# Designing a minibinder against a Caenorhabditis BHLH domain-containing protein

The target is a BHLH domain-containing protein from Caenorhabditis.

Target sequence: MDLTEEERLRRRRRSEIQRNYVERLSGGIMALKMSIPYLRDIEKPIPQYKVIRLAIKYIRYLNSMLNSDEHVPDNFNDVVMDELYQHKCREICVCSRGRTN

Starting binder sequence: DDDDDDAAAADEEAAEVLEELLKSPEKVEKVLELAQALMEAVKEVLEMKIEGTAEHPDAKPPKELTRLLDELAKQRKKQQKVRKKMIKKLKQ

The predicted pose of the binder on its target:
């Protein structure tokens, strides 16, 4: 019995399962991104958590538009921009390039 | 003139168009269908993320993913209420 050959086959199958998982997840994330206005037009890479959060915020936005009892943001584009471009310096952004111009 | 910003005028026009869309039962139904399809897609993605993080024997689902699933469930309940209201109106 050749345990080395069986180990080789097991590792190969595990690698295939992992690759399939990564591809399925990436495909699902891309589908969400393409379904959300403003987000689908952004070419830069977007962290998966942010895509998921924005998708849920978009669902909330759609449901709130249909439910007159809830406050609805005026513009979903602002929600997208806030999620993607928020600063680490929350109070004051003094780490800017300055005013060399 | 017409000196003010065209961008400001465009934003106001877009908001007014959205209000008009929501007055049509047909467009409301399309929004409901979109939201439902998005909820199913988000649920599938969240479940894949949880599956990937559960490979560790002691792994708990990340707190952020659980919170997002809870928010999704809340939105599903809200949509069910809206659907009931819409069906009741259409039967009149």
């Amino acid at each position: 019995m050749d345990l080395t050959e069986e180990e080789r086959l097991r590792r190969r199958r595990r690698s295939e399962i992992q690759r399939n998982y990564v591809e399925r997840l990436s495909g699902g994330i891309m589908a969400l991104k393409m379904s959300i206005p403003y987000l689908r037009d952004i070419e830069k890479p977007i962290p998966q958590y942010k895509v998921i959060r924005l998708a849920i915020k978009y669902i909330r936005y759609l449901n709130s538009m249909l439910n007159s009892d809830e406050h609805v943001p005026d513009n979903f584009n602002d929600v997208v921009m806030d999620e993607l471009y928020q600063h680490k310096c929350r109070e004051i952004c003094v780490c800017s390039r300055g005013r060399t111009n | 003139d017409d000196d003010d910003d065209d961008a400001a005028a465009a934003d106001e026009e877009a908001a007014e168009v959205l209000e008009e869309l929501l007055k049509s039962p047909e467009k409301v139904e399309k929004v409901l269908e979109l939201a439902q399809a998005l909820m199913e897609a988000v649920k599938e993605v969240l479940e894949m993320k949880i599956e990937g993080t559960a490979e560790h024997p002691d792994a708990k689902p990340p707190k952020e993913l659980t919170r997002l699933l809870d928010e999704l469930a809340k939105q599903r309940k809200k949509q069910q209420k809206v659907r009931k209201k819409m069906i009741k109106k259409l039967k009149q």

All structures and binding outcomes here are predicted by computation, not measured.

## 1. L32G and K78N

The binder mutations L32G and K78N are predicted to be tolerated. Gly32 gives up most of the leucine's packing against target Leu66, and Asn78 loses the lysine's salt bridge to target Glu70. Neither contact appears essential, and the starting design is kept.

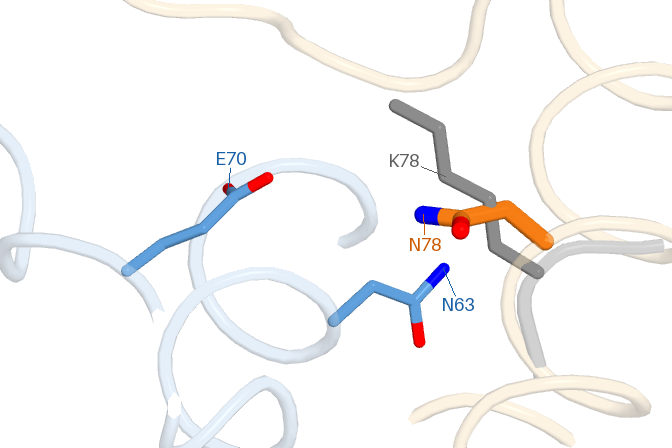
K78N near target Asn63 and Glu70, with the old side chain gray, the new one orange and target residues blue. In every panel, a dashed line is a polar contact in that particular model; the description keeps to bonds found in a majority of the models.

## 2. L22F, L46E and E71L

With L22F, L46E and E71L, predicted affinity falls sharply, and the complex cannot be modelled reliably. In the starting binder, Leu46 rests on target Ile52 and Glu71 on target Ile56. Placing a charge against Ile52 is a plausible cause, although the mutations cannot be separated.

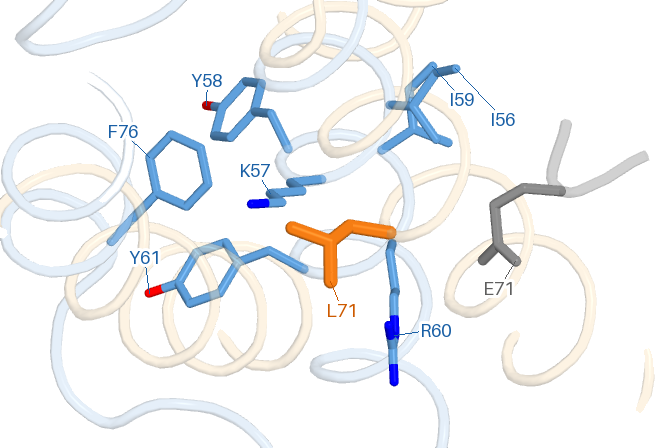
E71L laid onto the earlier pose, beside target Ile56, Ile59 and Arg60.

## 3. L18F, L22Y and L72Q

L18F, L22Y and L72Q are predicted to weaken binding. The aromatics add contacts: Phe18 lies against target Met65, Ser68 and Val72, and Tyr22 hydrogen-bonds to the backbone of target Leu66. However, Gln72 loses the leucine's faint contact with target Ile59, and binder Glu64 and Lys78 stop packing on the target. These losses may outweigh the gains.

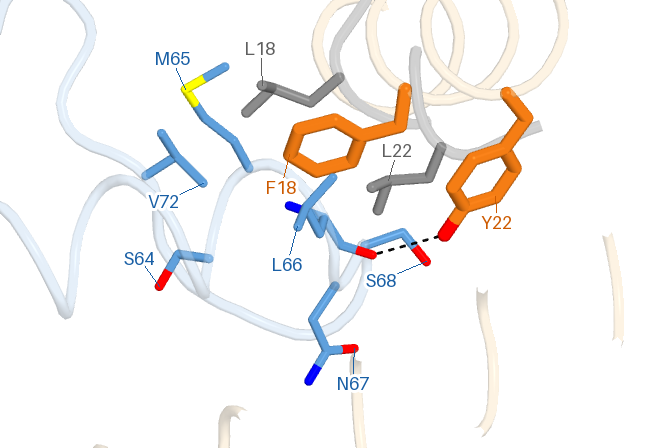
L18F and L22Y near target Met65, Leu66, Ser68 and Val72, with the old binder laid onto the new pose.

## 4. V28F, G52M and Q79N

Predicted affinity holds steady with V28F, G52M and Q79N. Phe28 meets target Leu66 as valine does, Met52 reaches target Tyr21, Val22 and Leu25, and Asn79 hydrogen-bonds to target Asn63. The loss of binder Met48's backbone hydrogen bond to Tyr21 may offset these additions. The starting design remains the best so far.

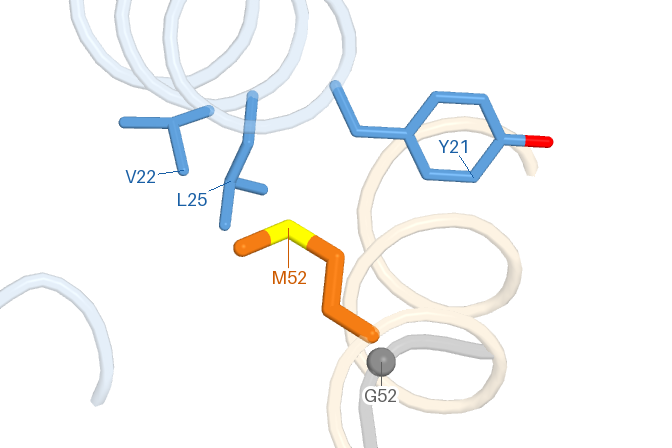
G52M beside target Tyr21, Val22 and Leu25.

## 5. M48L, A59H and P61L

The combination of M48L, A59H and P61L is predicted to be advantageous. Leu48, in the binder's first helix, keeps the methionine's backbone hydrogen bond to target Tyr21 and its packing on Arg24 and Leu25, and now packs against Tyr21 too. Binder Glu51 gains a salt bridge to target Arg24.

The branched leucine may fit this patch more snugly, but the loop residues His59 and Leu61, despite lacking stable target contacts, could also contribute. All three mutations are carried forward in the best design so far.

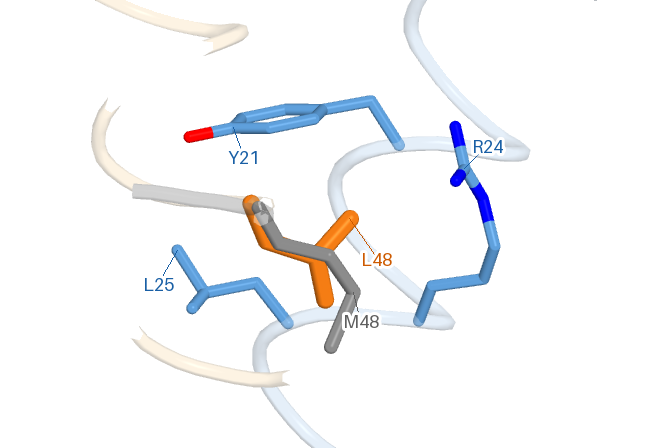
M48L among target Tyr21, Arg24 and Leu25.

## 6. L22A, P57K and V82I

L22A, P57K and V82I leave predicted affinity essentially unchanged. Binder positions 22 and 57 have no lasting hold on the target before or after. The larger Ile82 keeps the valine's contact with target Leu66 and adds Asn63, without evident benefit, so the candidate is not adopted.

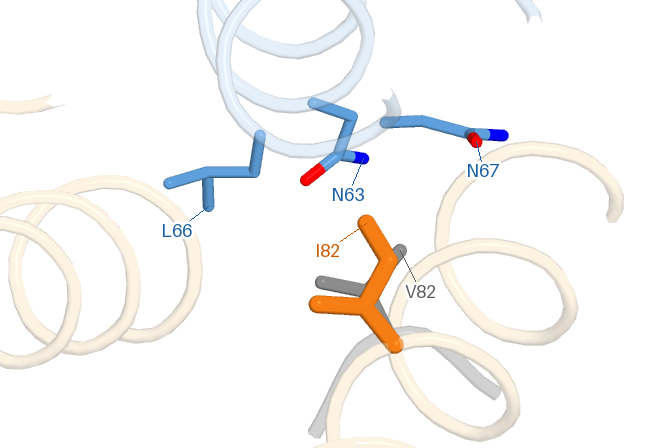
V82I near target Asn63, Leu66 and Asn67.

## 7. L34N, V45N and K78Q

L34N, V45N and K78Q are predicted to be severely damaging. Binder Val45 sits against target Gly28, Ile29, Leu32 and Ile52, and binder Leu34 against target Leu62. Both asparagines abandon these partners as the pose shifts, with Asn45 moving to target Tyr21. Gln78 loses the salt bridge to target Glu70, but the first candidate tolerates that loss. The likelier cause is that polar amides suit these nonpolar surfaces poorly.

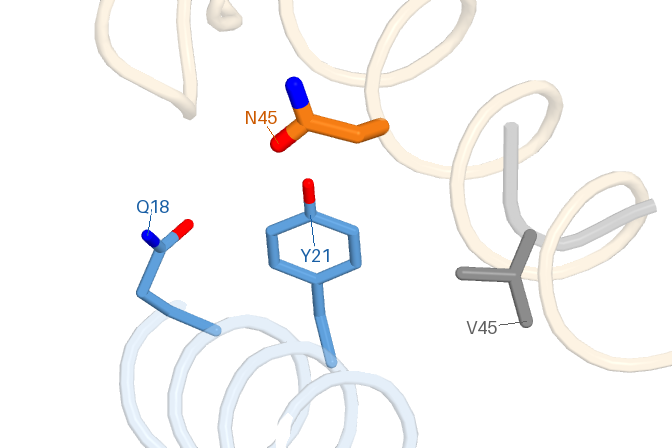
V45N near target Gln18 and Tyr21, with the old binder laid onto the new pose.

## 8. L21M, L38V and P62A

Predicted affinity falls with L21M, L38V and P62A. Met21 stays off the interface, and Val38 retains the leucine's partners, target Tyr58 and Ile59. Ala62 loses the proline's slight contact with target Tyr49, while binder Glu64 and Leu68 both lose target Arg53. Removing the loop proline may unsettle the start of the second helix, or valine may simply be too short.

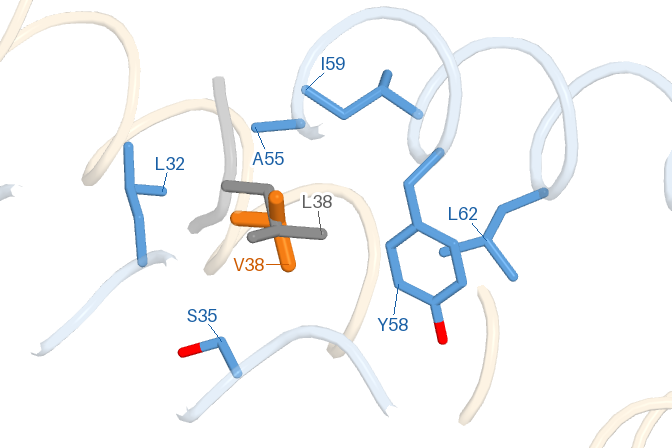
L38V facing target Tyr58 and Ile59.

## 9. K49L, Q75A and Q79M

Together, K49L, Q75A and Q79M are predicted to weaken binding greatly. Leu49 packs on target Leu25 but cannot make the lysine's hydrogen bond to target Gln48. Ala75 loses the glutamine's packing on target Ile59 and Arg60 and its side-chain hydrogen bond to Asn63, keeping only a backbone bond. Met79 settles against Asn63, which apparently does not compensate.

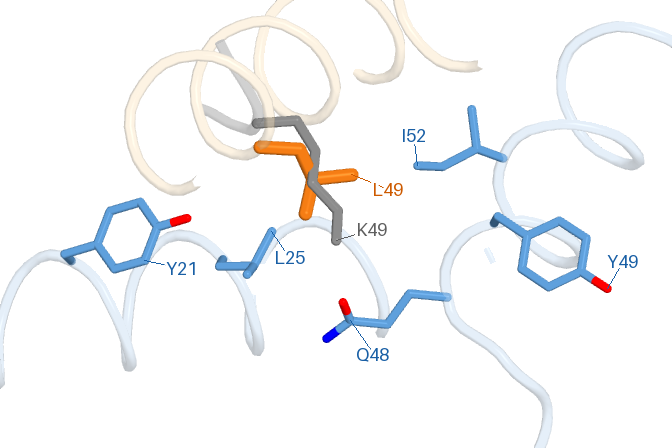
K49L near target Leu25, Gln48 and Tyr49.

## 10. Q75A and Q79M

Q75A and Q79M alone are also predicted to be damaging, though less so. Ala75 sheds the same contacts, and Met79 again meets target Asn63. Because this candidate differs from the previous one only in retaining binder Lys49, K49L accounts for the extra damage, perhaps through the lost bond to target Gln48.

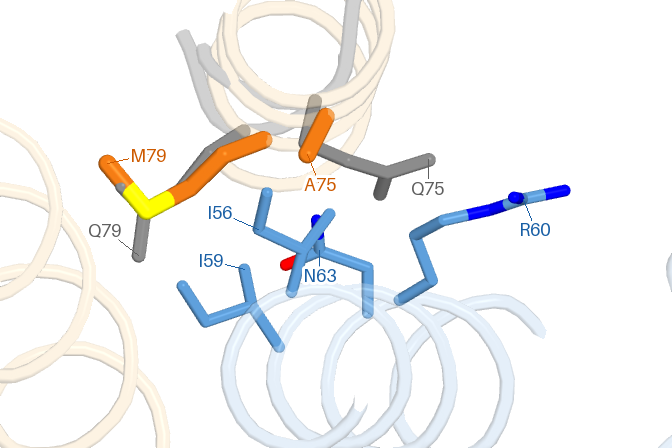
Q75A and Q79M near target Ile59, Arg60 and Asn63.

## 11. A7R and L38I

The pair A7R and L38I is predicted to be tolerated. Arg7 lies away from the interface, and Ile38 covers target Tyr58 and Ile59 as leucine does. A nonpolar side chain of the same size seems adequate here, but the best design so far stands.

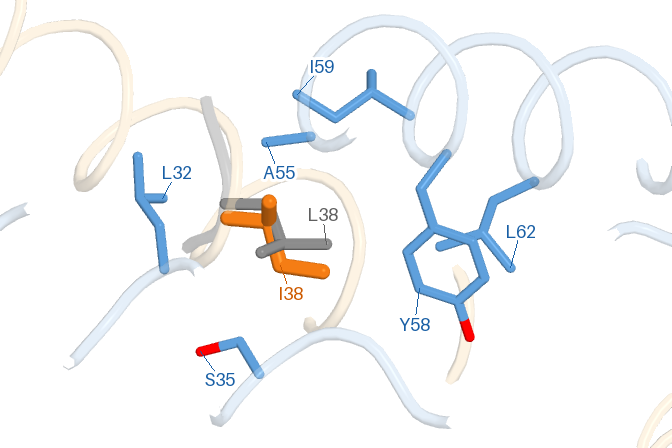
L38I facing target Tyr58 and Ile59.

## 12. Q75A and V82I

With Q75A and V82I, predicted affinity neither rises nor falls appreciably. Ala75 again keeps only its backbone bond to target Asn63. Ile82 now spans target Asn63, Leu66 and Asn67, and binder Met86 joins it on Leu66. This added packing may make up for the missing glutamine, but neither mutation is retained.

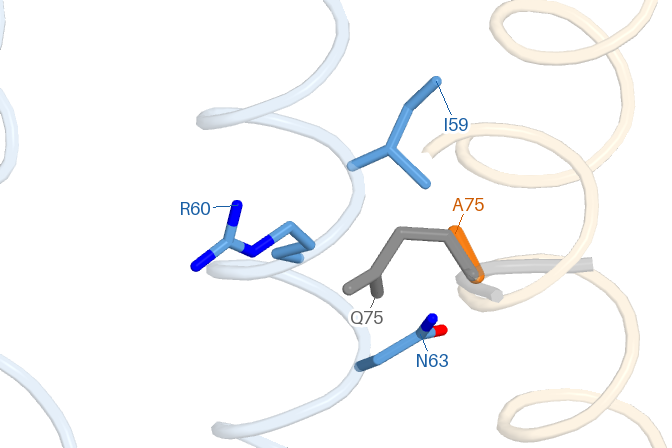
Q75A beside target Ile59, Arg60 and Asn63.

## 13. L32N, E51M and E64D

Predicted affinity falls steeply with L32N, E51M and E64D. Asn32 only grazes target Leu66, a loss tolerated earlier with glycine. Met51 forfeits both the packing on target Tyr21 and the salt bridge to Arg24. Asp64 still meets target Tyr49 but, being shorter than glutamate, apparently cannot reach Arg53. Losing the arginine pairings together may explain the decline.

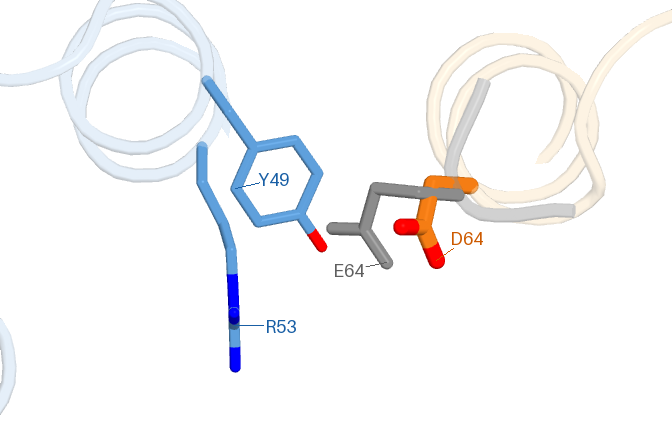
E64D near target Tyr49 and Arg53.

## 14. E16S and Q79M

E16S and Q79M are predicted to strengthen binding. Position 16 remains off the interface, whereas Met79 turns the glutamine's glancing contact with target Asn63 into packing against Ile59, Leu62 and Asn63. The pose shifts: binder Leu34 and Ala35 leave target Leu62, while binder Leu38, Ala41 and His56 gain target Ile36, Leu32 and Tyr21, respectively.

Methionine's flexible, nonpolar chain plausibly suits this groove, although an effect of Ser16 cannot be excluded. Unlike the earlier Met79 candidates, this one also retains Gln75. It becomes the best design so far.

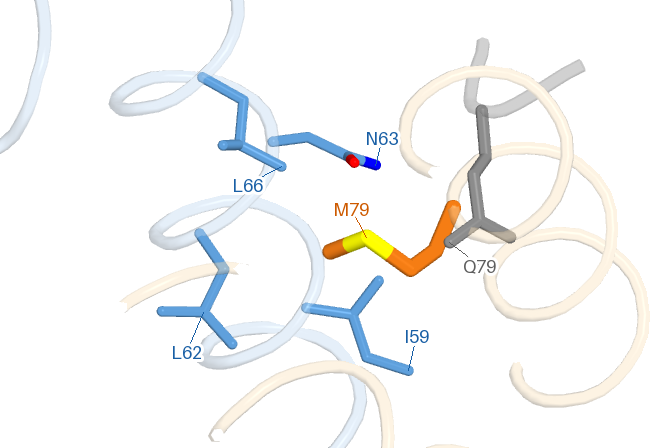
Q79M among target Ile59, Leu62, Asn63 and Leu66.

## 15. L21A, A37I and Q75A

The mutations L21A, A37I and Q75A are predicted to be damaging. Neither Ala21 nor Ile37 holds a target contact. Ala75 exchanges packing on target Ile59 and Arg60 for a backbone bond to Asn63, and in the altered pose binder Leu38 and Ala41 lose their recently gained contacts. As in candidate 10, Met79 seems to fare worse without Gln75.

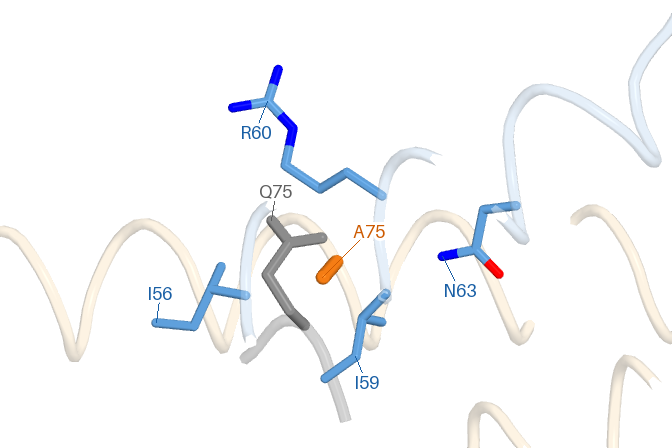
Q75A near target Ile56, Ile59, Arg60 and Asn63.

## 16. E51K, E71D and V82K

E51K, E71D and V82K are predicted to weaken binding substantially. Lys51 loses target Tyr21 and Arg24, probably because the arginine repels it. Asp71 keeps the salt bridge to target Arg60 but no longer packs on Ile56. Lys82 still lies against target Leu66 and adds a hydrogen bond to its backbone. The pose moves, and binder His56 and His59 lose contacts with target Tyr21 and Gln18, respectively.

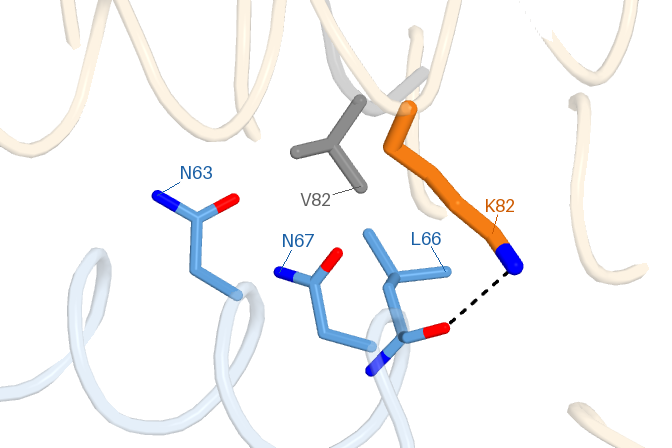
V82K beside target Asn63, Leu66 and Asn67.

## The resulting design

Candidate 14 is the best overall, carrying E16S, M48L, A59H, P61L and Q79M. Its interface is modelled with confidence, and its predicted binding is far stronger than that of the starting design.

Final binder sequence: DDDDDDAAAADEEAASVLEELLKSPEKVEKVLELAQALMEAVKEVLELKIEGTAEHPDHKLPKELTRLLDELAKQRKKMQKVRKKMIKKLKQ

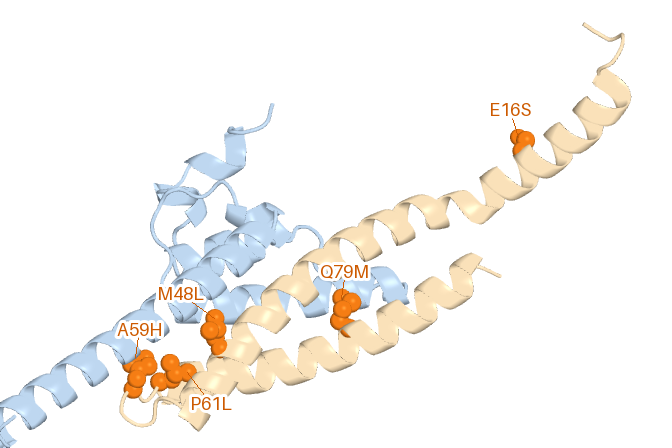
The final complex, with the target pale blue, the binder pale orange and side chains that differ from the start as orange spheres.

## What the target wants from a binder

The predictions favor nonpolar side chains along the target's hydrophobic face. On the binder's first helix, leucine or isoleucine at 38 covers target Tyr58 and Ile59, Val45 meets Gly28, Ile29 and Leu32, and Leu48 meets Tyr21, Arg24 and Leu25. On the second helix, Leu68 and Leu72 cover target Ile52 and Ile56, and Met79 reaches Ile59 and Leu62, preferably with Gln75 alongside.

Around this core, they favor binder glutamates at 51, 64 and 71, paired with target Arg24, Arg53 and Arg60, and lysine over leucine at 49. Loop histidines at 56 and 59 rest on target Tyr21.

Although most mutations are tested only in combination, the predictions argue against polar or charged residues at binder positions 34, 45 and 46, against removing or shortening those glutamates, and against expecting extra peripheral contacts alone to raise affinity.